Designing a nanobody against an FMN-binding pyridoxamine 5'-phosphate oxidase

A methionine on a short helix, ringed by nanobody side chains, is the landmark of this site on an FMN-binding pyridoxamine 5'-phosphate oxidase from Actinomycetes. All structures and binding effects described here are computed, not measured.

Target sequence: MSSSSQTEQQQITFDEVSGLLAEARNYWICTVRPDSRPHAAPVWAVWRNGCVVFSSPDSTVKARNLETNAEATVHLESGDEVVIVDGHATRVDDEDELRALGAAFTEKYGAITGVAYDLVQARSMGMAVISVRAEVVRGWHAGAAFMANRWTLGPDGLPVAQTSVNAADLA

Starting nanobody: EVKLVESGGGLVQPGGSLRLSCAASGSISRFYRMGWYRQTPGKQRDLVADITDSGRTNYGDSVKGRFTISRDNTKNTVYLQMNSLKPEDTAVYYCYGLLPFGAIYWGQGTQVTVSS

Folding the sequences together gives this model.
Amino acid sequence: MSSSSQTEQQQITFDEVSGLLAEARNYWICTVRPDSRPHAAPVWAVWRNGCVVFSSPDSTVKARNLETNAEATVHLESGDEVVIVDGHATRVDDEDELRALGAAFTEKYGAITGVAYDLVQARSMGMAVISVRAEVVRGWHAGAAFMANRWTLGPDGLPVAQTSVNAADLA
Amino acid sequence: EVKLVESGGGLVQPGGSLRLSCAASGSISRFYRMGWYRQTPGKQRDLVADITDSGRTNYGDSVKGRFTISRDNTKNTVYLQMNSLKPEDTAVYYCYGLLPFGAIYWGQGTQVTVSS
């Protein structure tokens, strides 16, 4: 039974956005080709310490694009509950960090795959592990009355500034 | 449940040949990379050979020129032709498969023994 008496919802909070980023199964990563054409691809990822971290064969278009332009946008699947992350991509090569990320991937995806993730081994097999550090996060709920929120994040992945913007100006 | 199943191991004299096979059972998407590692008691697993779904191969230094890896993508199966076998090739050979999202599947291993 729908509640047609609901007329407005509050603006999406950073806690809600952080939860959506943590729980999402699929993410879209947008990268720039060397000829400046856009590229988009789906990935599996973890949201950890203000970063969207995924792995990919190092020969893929998205991995190669990030070698020449480390700026990336990552967004979730919904146009009704929108989350968009703009950030800077780096490779993760530290083995202790790779082990921690492997544990995070295992917790999130291990039941689906049936195996634990070993990102140290996967990297030796030609995978790149790529961390997109979030610099700006935008989010909103669909609806005529909602304003989008835009957060600028500090190095610890926590908001240091927030502004409200009209969602139509973000389209 | 996805399993990788090796076959073709056994006992062979020095200078002989063996052909290993490894196939995925169960419903799983095509592996990005498949291949073999080998292990002798008390040592780390060493890369023997692997091959990507596009056919790019990689060989361990000690087997280059003697071993040939190939795969059949439609069967998600990888093959290792081992020629000119030496006693130092004696090991348990483990098949592996790597999915593009970073999950690694391992077989249970098959023994290869090279002795007179």
């Amino acid at each position: 039974m729908s509640s047609s008496s609901q007329t407005e919802q509050q603006q999406i909070t950073f806690d809600e956005v952080s939860g959506l980023l943590a729980e999402a199964r699929n993410y879209w990563i947008c990268t720039v080709r060397p000829d400046s054409r856009p590229h988009a691809a789906p990935v599996w990822a973890v949201w950890r310490n203000g970063c969207v971290v995924f792995s990919s064969p190092d020969s893929t278009v998205k991995a190669r694009n990030l070698e020449t332009n480390a700026e990336a946008t990552v967004h979730l699947e919904s146009g009704d509950e929108v989350v968009i992350v703009d950030g800077h991509a780096t490779r993760v090569d530290d083995e202790d960090e790779l082990r921690a990320l492997g544990a995070a991937f295992t917790e999130k995806y291990g039941a689906i795959t049936g195996v634990a993730y070993d990102l140290v081994q996967a990297r030796s097999m030609g995978m790149a592990v790529i961390s997109v550090r979030a610099e700006v996060v935008r989010g909103w709920h669909a609806g005529a009355a909602f304003m989008a929120n835009r957060w600028t994040l500090g190095p610890d992945g926590l908001p240091v500034a927030q502004t409200s913007v009209n969602a139509a100006d973000l389209a | 449940e996805v399993k990788l199943v090796e076959s073709g191991g056994g006992l062979v004299q020095p200078g002989g040949s063996l052909r290993l096979s490894c196939a995925a059972s169960g419903s799983i998407s095509r592996f990005y990379r498949m291949g073999w590692y080998r292990q002798t008691p008390g040592k780390q697993r060493d890369l023997v050979a692997d091959i990507t779904d596009s056919g790019r191969t990689n060989y361990g230094d000690s087997v280059k020129g003697r071993f040939t890896i190939s795969r059949d993508n439609t069967k998600n199966t990888v093959y290792l032709q081992m020629n000119s076998l030496k006693p130092e090739d004696t090991a348990v050979y483990y098949c592996y498969g790597l999915l593009p999202f970073g999950a690694i599947y391992w077989g249970q291993g098959t023994q290869v023994t090279v002795s007179s």

Numbering is sequential along each chain, not an antibody scheme. At the start, the target's Met125 is surrounded by the binder's Arg33 (CDR1), Tyr37 and Trp106 (framework), and Tyr96 and Ile104 (CDR3). Other CDR3 residues reach the target's Trp44, Ser55, Pro57, Met127 and the stretch from Thr113 to Tyr117. All mutations are in the binder, each made on the current lead, the best design so far.

What happens when Arg33 changes to Gln?

Prediction: The design is predicted to bind better and becomes the current lead. Arg33 lay against the target's Met125 and hydrogen-bonded to its backbone. Gln keeps only the bond, suggesting that a shorter, neutral donor is enough here.

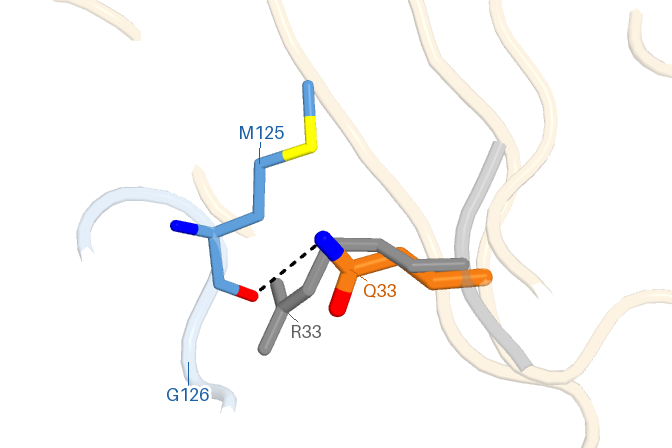
Arg33 to Gln beside Met125 and Gly126, with the old side chain gray, the new one orange and target residues blue. Dashes in these pictures mark polar contacts in a single prediction; the text follows the consensus of the predictions, so the two can differ.

How do Tyr96 to Met and Ile104 to Met fare together in CDR3?

Prediction: Predicted affinity is far lower, and the lead stands. Met96 still meets the target's Met125, but position 104 loses it, keeping only Gln121 and Ala122. Hydrogen bonds from the binder's Tyr32, Gln33 and Tyr37 disappear. Flexible methionines may brace this patch less well than a ring and a branched chain.

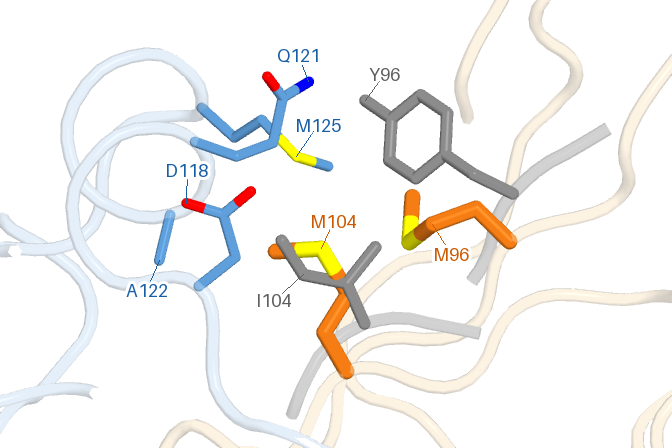
Tyr96 to Met and Ile104 to Met near the target's Gln121, Ala122 and Met125.

What about Leu99 to Met with Pro100 to Asp, further along CDR3?

Prediction: The pair is predicted to be advantageous, and both are carried forward. Position 99 only grazes the target's Met127 either way. Asp100 rests against the target's Pro57, which proline only brushed in the lead, and the binder's Phe101 gains contact with target Thr113. Removing proline may let the loop settle, though neither mutation can be credited alone.

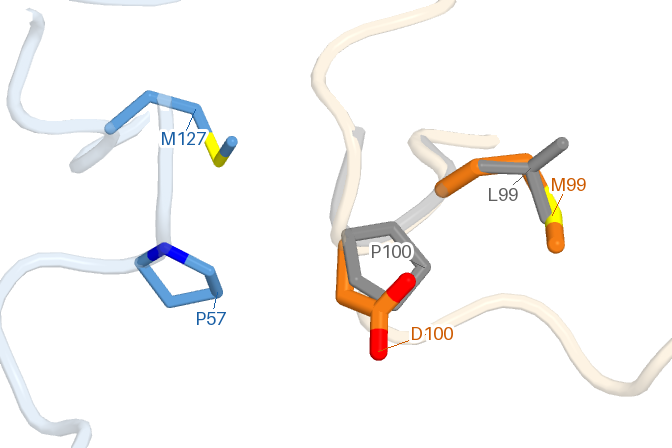
Leu99 to Met and Pro100 to Asp near the target's Pro57 and Met127.

What does Leu98 to Phe do?

Prediction: This design is predicted to bind much worse and is dropped. Like leucine, Phe touches the target's Met125 and Met127. However, the binder's Tyr37 and Trp106 lose their hold on target Gln121, and Asp100 leaves target Pro57. The ring is probably too bulky for this space.

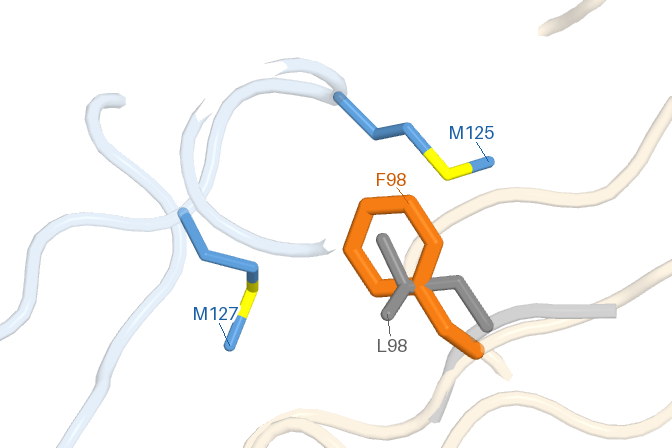
Leu98 to Phe beside the target's Met125 and Met127.

What follows from Tyr32 to Ile in CDR1?

Prediction: The mutation is predicted to be severely damaging and is not kept. Ile retains contact with the target's Pro57 but cannot make tyrosine's hydrogen bond to Ser59. CDR3 contacts change too: Asp100 loses target Pro57, and Phe101 trades target Thr113 for Val43. Aromatic rings stack well on proline, which a branched chain may not match.

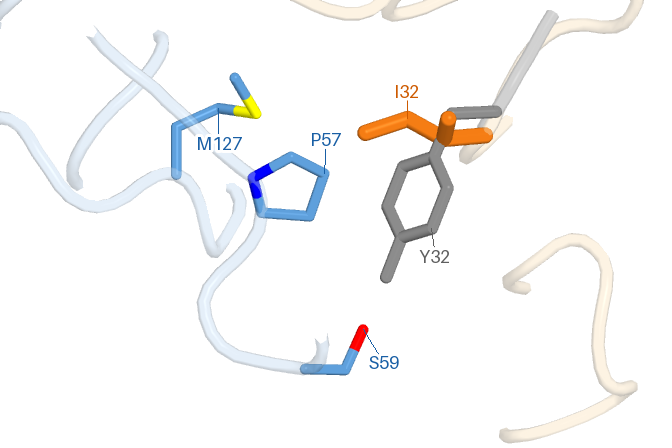
Tyr32 to Ile near the target's Pro57 and Ser59.

And Tyr32 to Arg combined with Leu98 to Gln?

Prediction: Predicted affinity is much lower, so the lead is unchanged. No reliable binding arrangement emerges, leaving the new contacts unknown. The design gives up both the ring at the target's Pro57 and the hydrophobic side chain at Met125 and Met127, and either could matter.

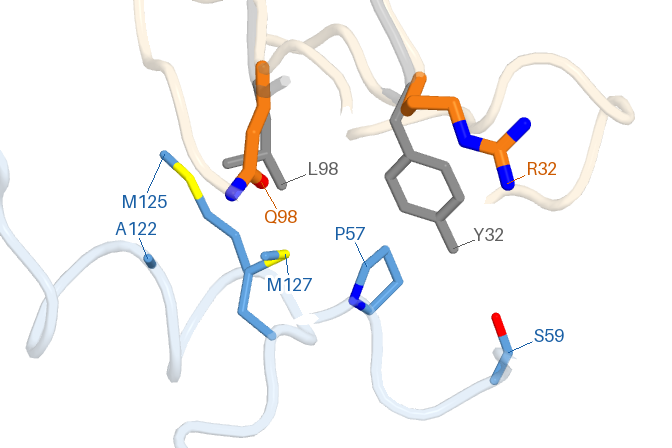
Tyr32 to Arg and Leu98 to Gln, overlaid on the lead's pose near the target's Pro57, Ser59, Met125 and Met127.

What comes of Tyr96 to Ser with Ile104 to Val?

Prediction: The design is predicted to bind far worse and is set aside. Ser96 hardly reaches the target's Met125, and Val104 keeps Ala122 and Met125 but loses Gln121. The binder's Tyr37 loses its hydrogen bond, and Trp106 comes off the methionine. Two smaller side chains probably leave the patch underfilled.

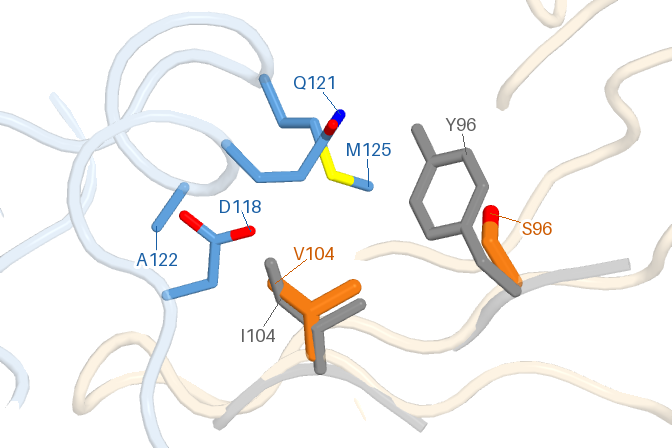
Tyr96 to Ser and Ile104 to Val near the target's Gln121, Ala122 and Met125.

How does Phe101 to Glu play out in CDR3?

Prediction: Predicted affinity is higher, making this the current lead. Phe touched the target's Trp44 and Thr113, and its backbone bonded to Ser55. Glu keeps only Trp44 of these, but lies against the target's Tyr117 and hydrogen-bonds to it. A carboxylate is a good partner for a tyrosine hydroxyl, which plausibly explains the gain.

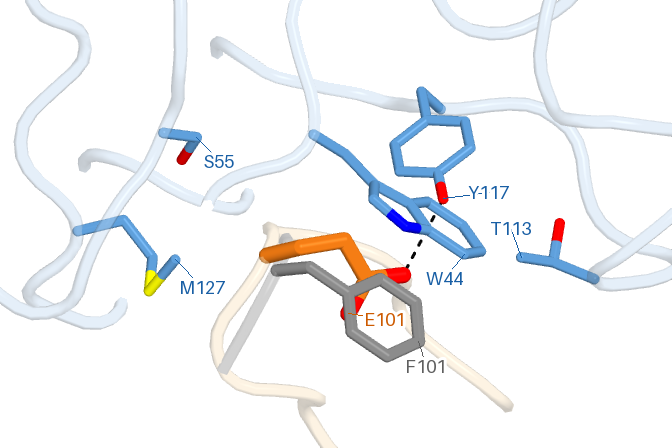
Phe101 to Glu among the target's Trp44, Ser55, Thr113 and Tyr117.

What if Glu101 is shortened to Asp?

Prediction: The change is predicted to be tolerated, with no clear gain, so Glu stays. Asp no longer reaches the target's Trp44 but keeps both the contact and the bond with Tyr117. That tyrosine appears to be the more important partner.

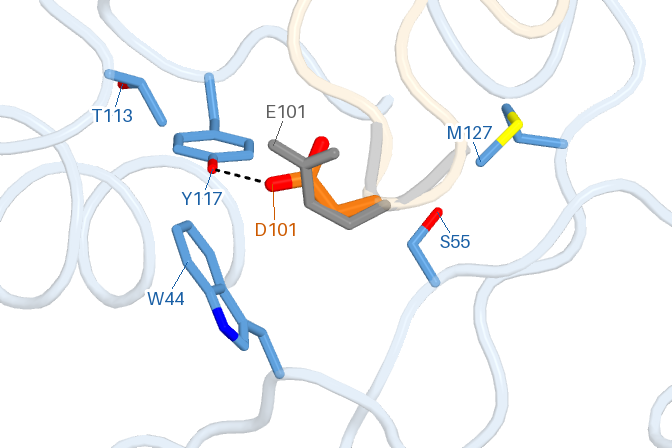
Glu101 to Asp near the target's Trp44 and Tyr117.

What is the effect of Arg56 to Ser in CDR2 with Gly102 to Ser in CDR3?

Prediction: Predicted affinity is about the same, and neither is adopted. Position 56 loses a faint contact with the target's Ser59. Where glycine only skimmed the surface, Ser102 hydrogen-bonds to target Ser55, as does the backbone of the binder's Glu101. Extra bonds need not help, perhaps because they replace bonds to water.

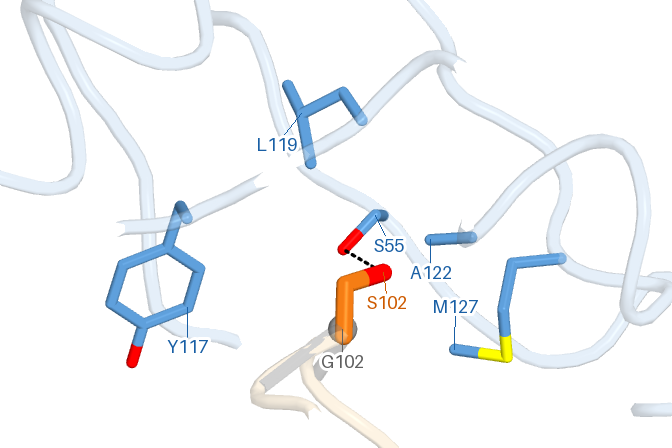
Gly102 to Ser near the target's Ser55, Tyr117 and Met127.

How does the design respond to Glu101 to Tyr with Ala103 to Leu?

Prediction: The pair is predicted to be highly damaging and is discarded. Tyr101 keeps the target's Trp44 and gains a backbone bond to Ser55, but loses Tyr117. Leu103 covers target Thr113, Val115 and Tyr117, where alanine touched only Tyr117, while the binder's Tyr105 loses its bond to the Thr113 backbone. Added bulk seems a poor trade for the lost bonds.

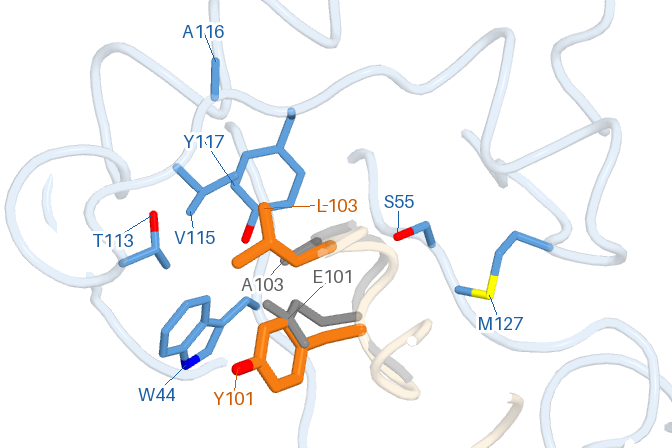
Glu101 to Tyr and Ala103 to Leu near the target's Trp44, Thr113, Val115 and Tyr117.

What about Tyr32 to Phe alongside Asp100 to Asn?

Prediction: The design is predicted to bind about as well as the lead, which is retained. Phe32 stays on the target's Pro57 without the bond to Ser59, and Asn100 only brushes Pro57 and its neighbors. This suggests that the ring at 32 matters more than its hydroxyl, and that the charge at 100 is dispensable.

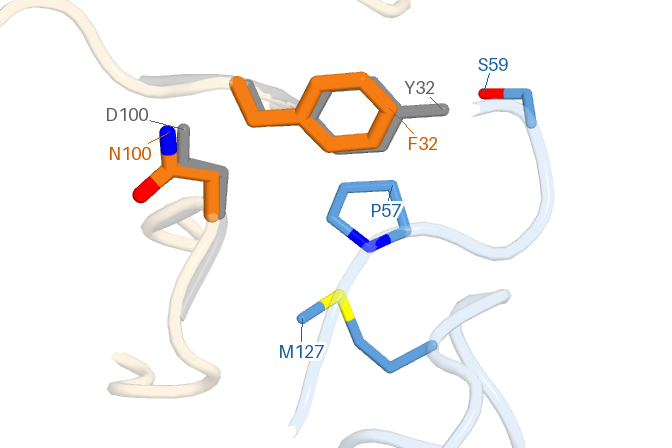
Tyr32 to Phe and Asp100 to Asn near the target's Pro57 and Ser59.

What happens with Gly102 to Lys?

Prediction: Predicted affinity is far lower, so glycine stays. The complex cannot be modelled with confidence. Glycine sits close to the target's Ser55, Tyr117, Ala122 and Met127, a space that accepted serine but probably cannot hold a long, charged chain.

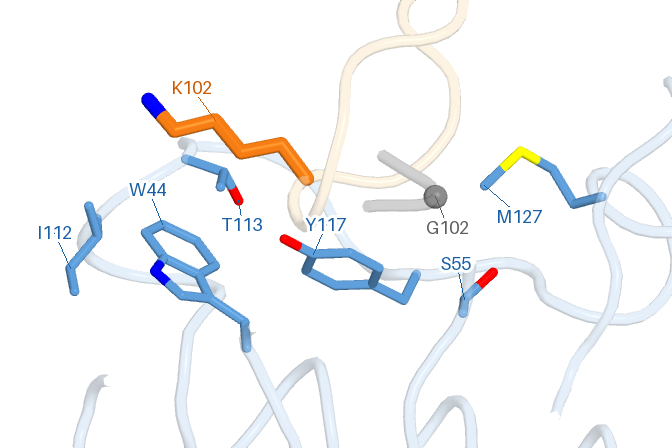
Gly102 to Lys, overlaid on the lead's pose near the target's Ser55, Tyr117 and Met127.

How do Gln33 to Thr and Ile104 to Leu fare?

Prediction: Together they are predicted to be very damaging, and the lead holds. Thr33, perhaps too short, loses the bond to the target's Met125 backbone. Leu104 keeps target Gln121 and Met125 but not Ala122. The binder's Tyr37 and Trp106 let go of Gln121, and Leu98 of Met125. Either mutation could be unsettling the fit around the helix.

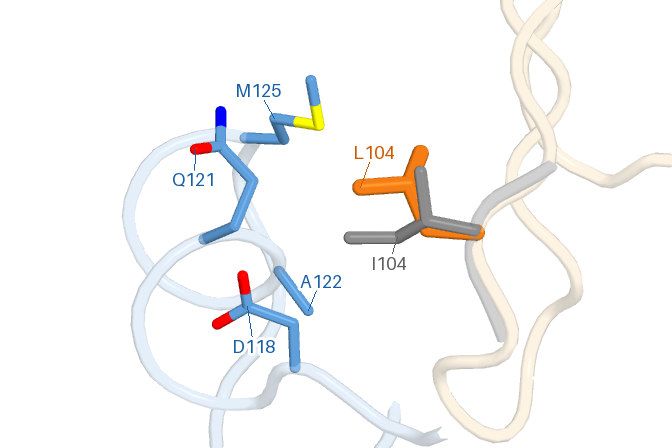
Ile104 to Leu beside the target's Gln121, Ala122 and Met125.

What does Leu98 to Phe do when paired with Asp100 to Asn?

Prediction: The design is predicted to bind much worse and is not taken up. Phe98 adds the target's Ala122 to Met125 and Met127, Asn100 stays on Pro57, and the binder's Glu101 gains a backbone bond to Ser55. These contacts do not explain the drop, but the earlier designs point to Phe98.

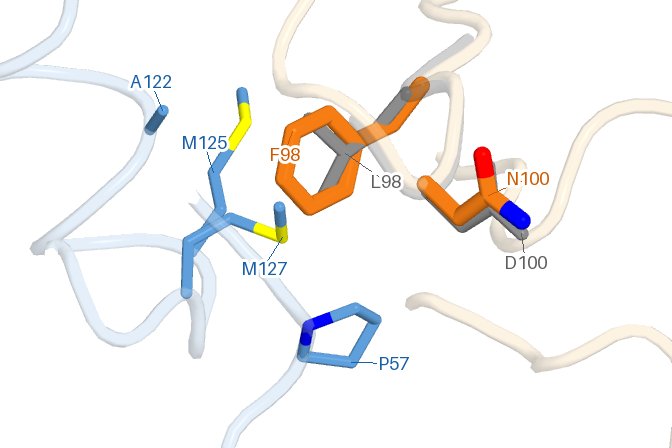
Leu98 to Phe and Asp100 to Asn near the target's Pro57, Ala122, Met125 and Met127.

And Tyr32 to Arg by itself?

Prediction: Predicted affinity is lower, so tyrosine remains. Arg touches the target's Pro57 but makes no bond to Ser59, and the binder's Asp100 slips off Pro57. Since the Phe32 design managed without that bond, the missing aromatic ring is the likelier cause.

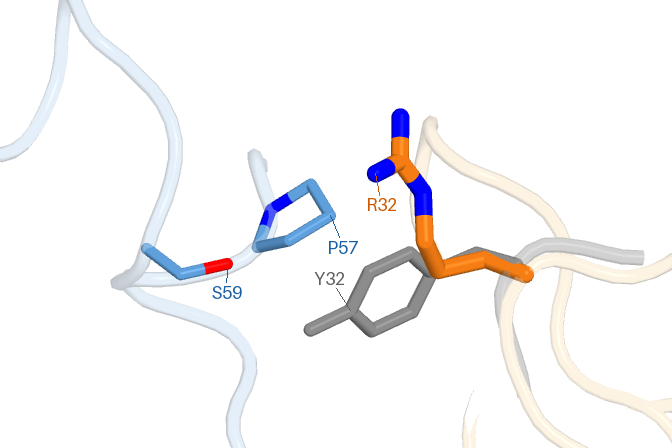
Tyr32 to Arg beside the target's Pro57 and Ser59.

What results from Tyr96 to Ile with Leu98 to Ile?

Prediction: This design is predicted to bind far worse and is left behind. Both positions still touch the target's Met125, and Ile98 keeps Met127 and adds Ala122. Yet the binder's Tyr37 and Ile104 lose Met125, and Trp106 loses Gln121. Hydrophobicity alone seems insufficient without the right shape.

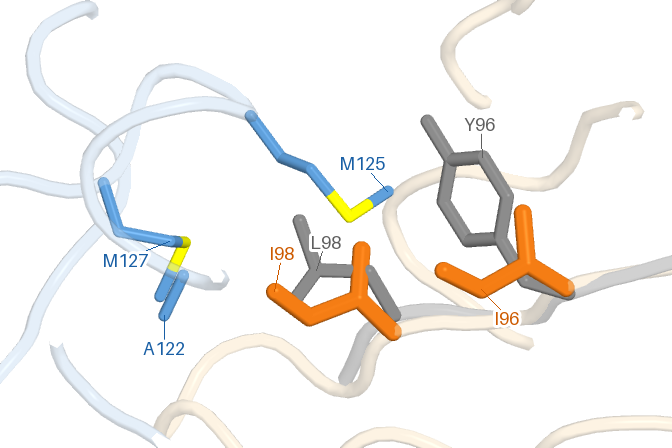
Tyr96 to Ile and Leu98 to Ile near the target's Ala122, Met125 and Met127.

The best design overall carries Arg33 to Gln, Leu99 to Met, Pro100 to Asp and Phe101 to Glu. It is predicted to bind far better than the starting nanobody, with a confidently modelled interface.

Final nanobody: EVKLVESGGGLVQPGGSLRLSCAASGSISRFYQMGWYRQTPGKQRDLVADITDSGRTNYGDSVKGRFTISRDNTKNTVYLQMNSLKPEDTAVYYCYGLMDEGAIYWGQGTQVTVSS

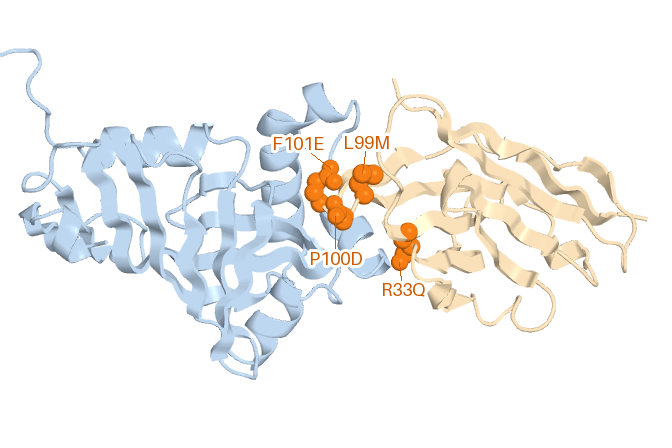
The whole final complex, with the target pale blue, the binder pale orange and side chains that differ from the start as orange spheres.

What does this target want from a binder?

The predictions favor a closely fitted hydrophobic collar around the target's Met125, made of the binder's Tyr37, Tyr96, Leu98, Ile104 and Trp106. Every design altering 96, 98 or 104 is predicted to bind far worse, although only Leu98 to Phe was tried alone.

Around that core, they favor hydrogen bonds from binder Gln33 to the target's Met125 backbone, from Tyr37 to target Gln121, and from Tyr105 to the target's Thr113 backbone. They also favor an aromatic ring at binder position 32 against target Pro57, and Glu or Asp at 101 to bond with target Tyr117. Position 100 appears to accept Asp or Asn, and 102 Gly or Ser.

The changes to avoid are reshaping the collar, removing the ring at 32, putting a long side chain at 102, and adding bulk at 101 and 103 together.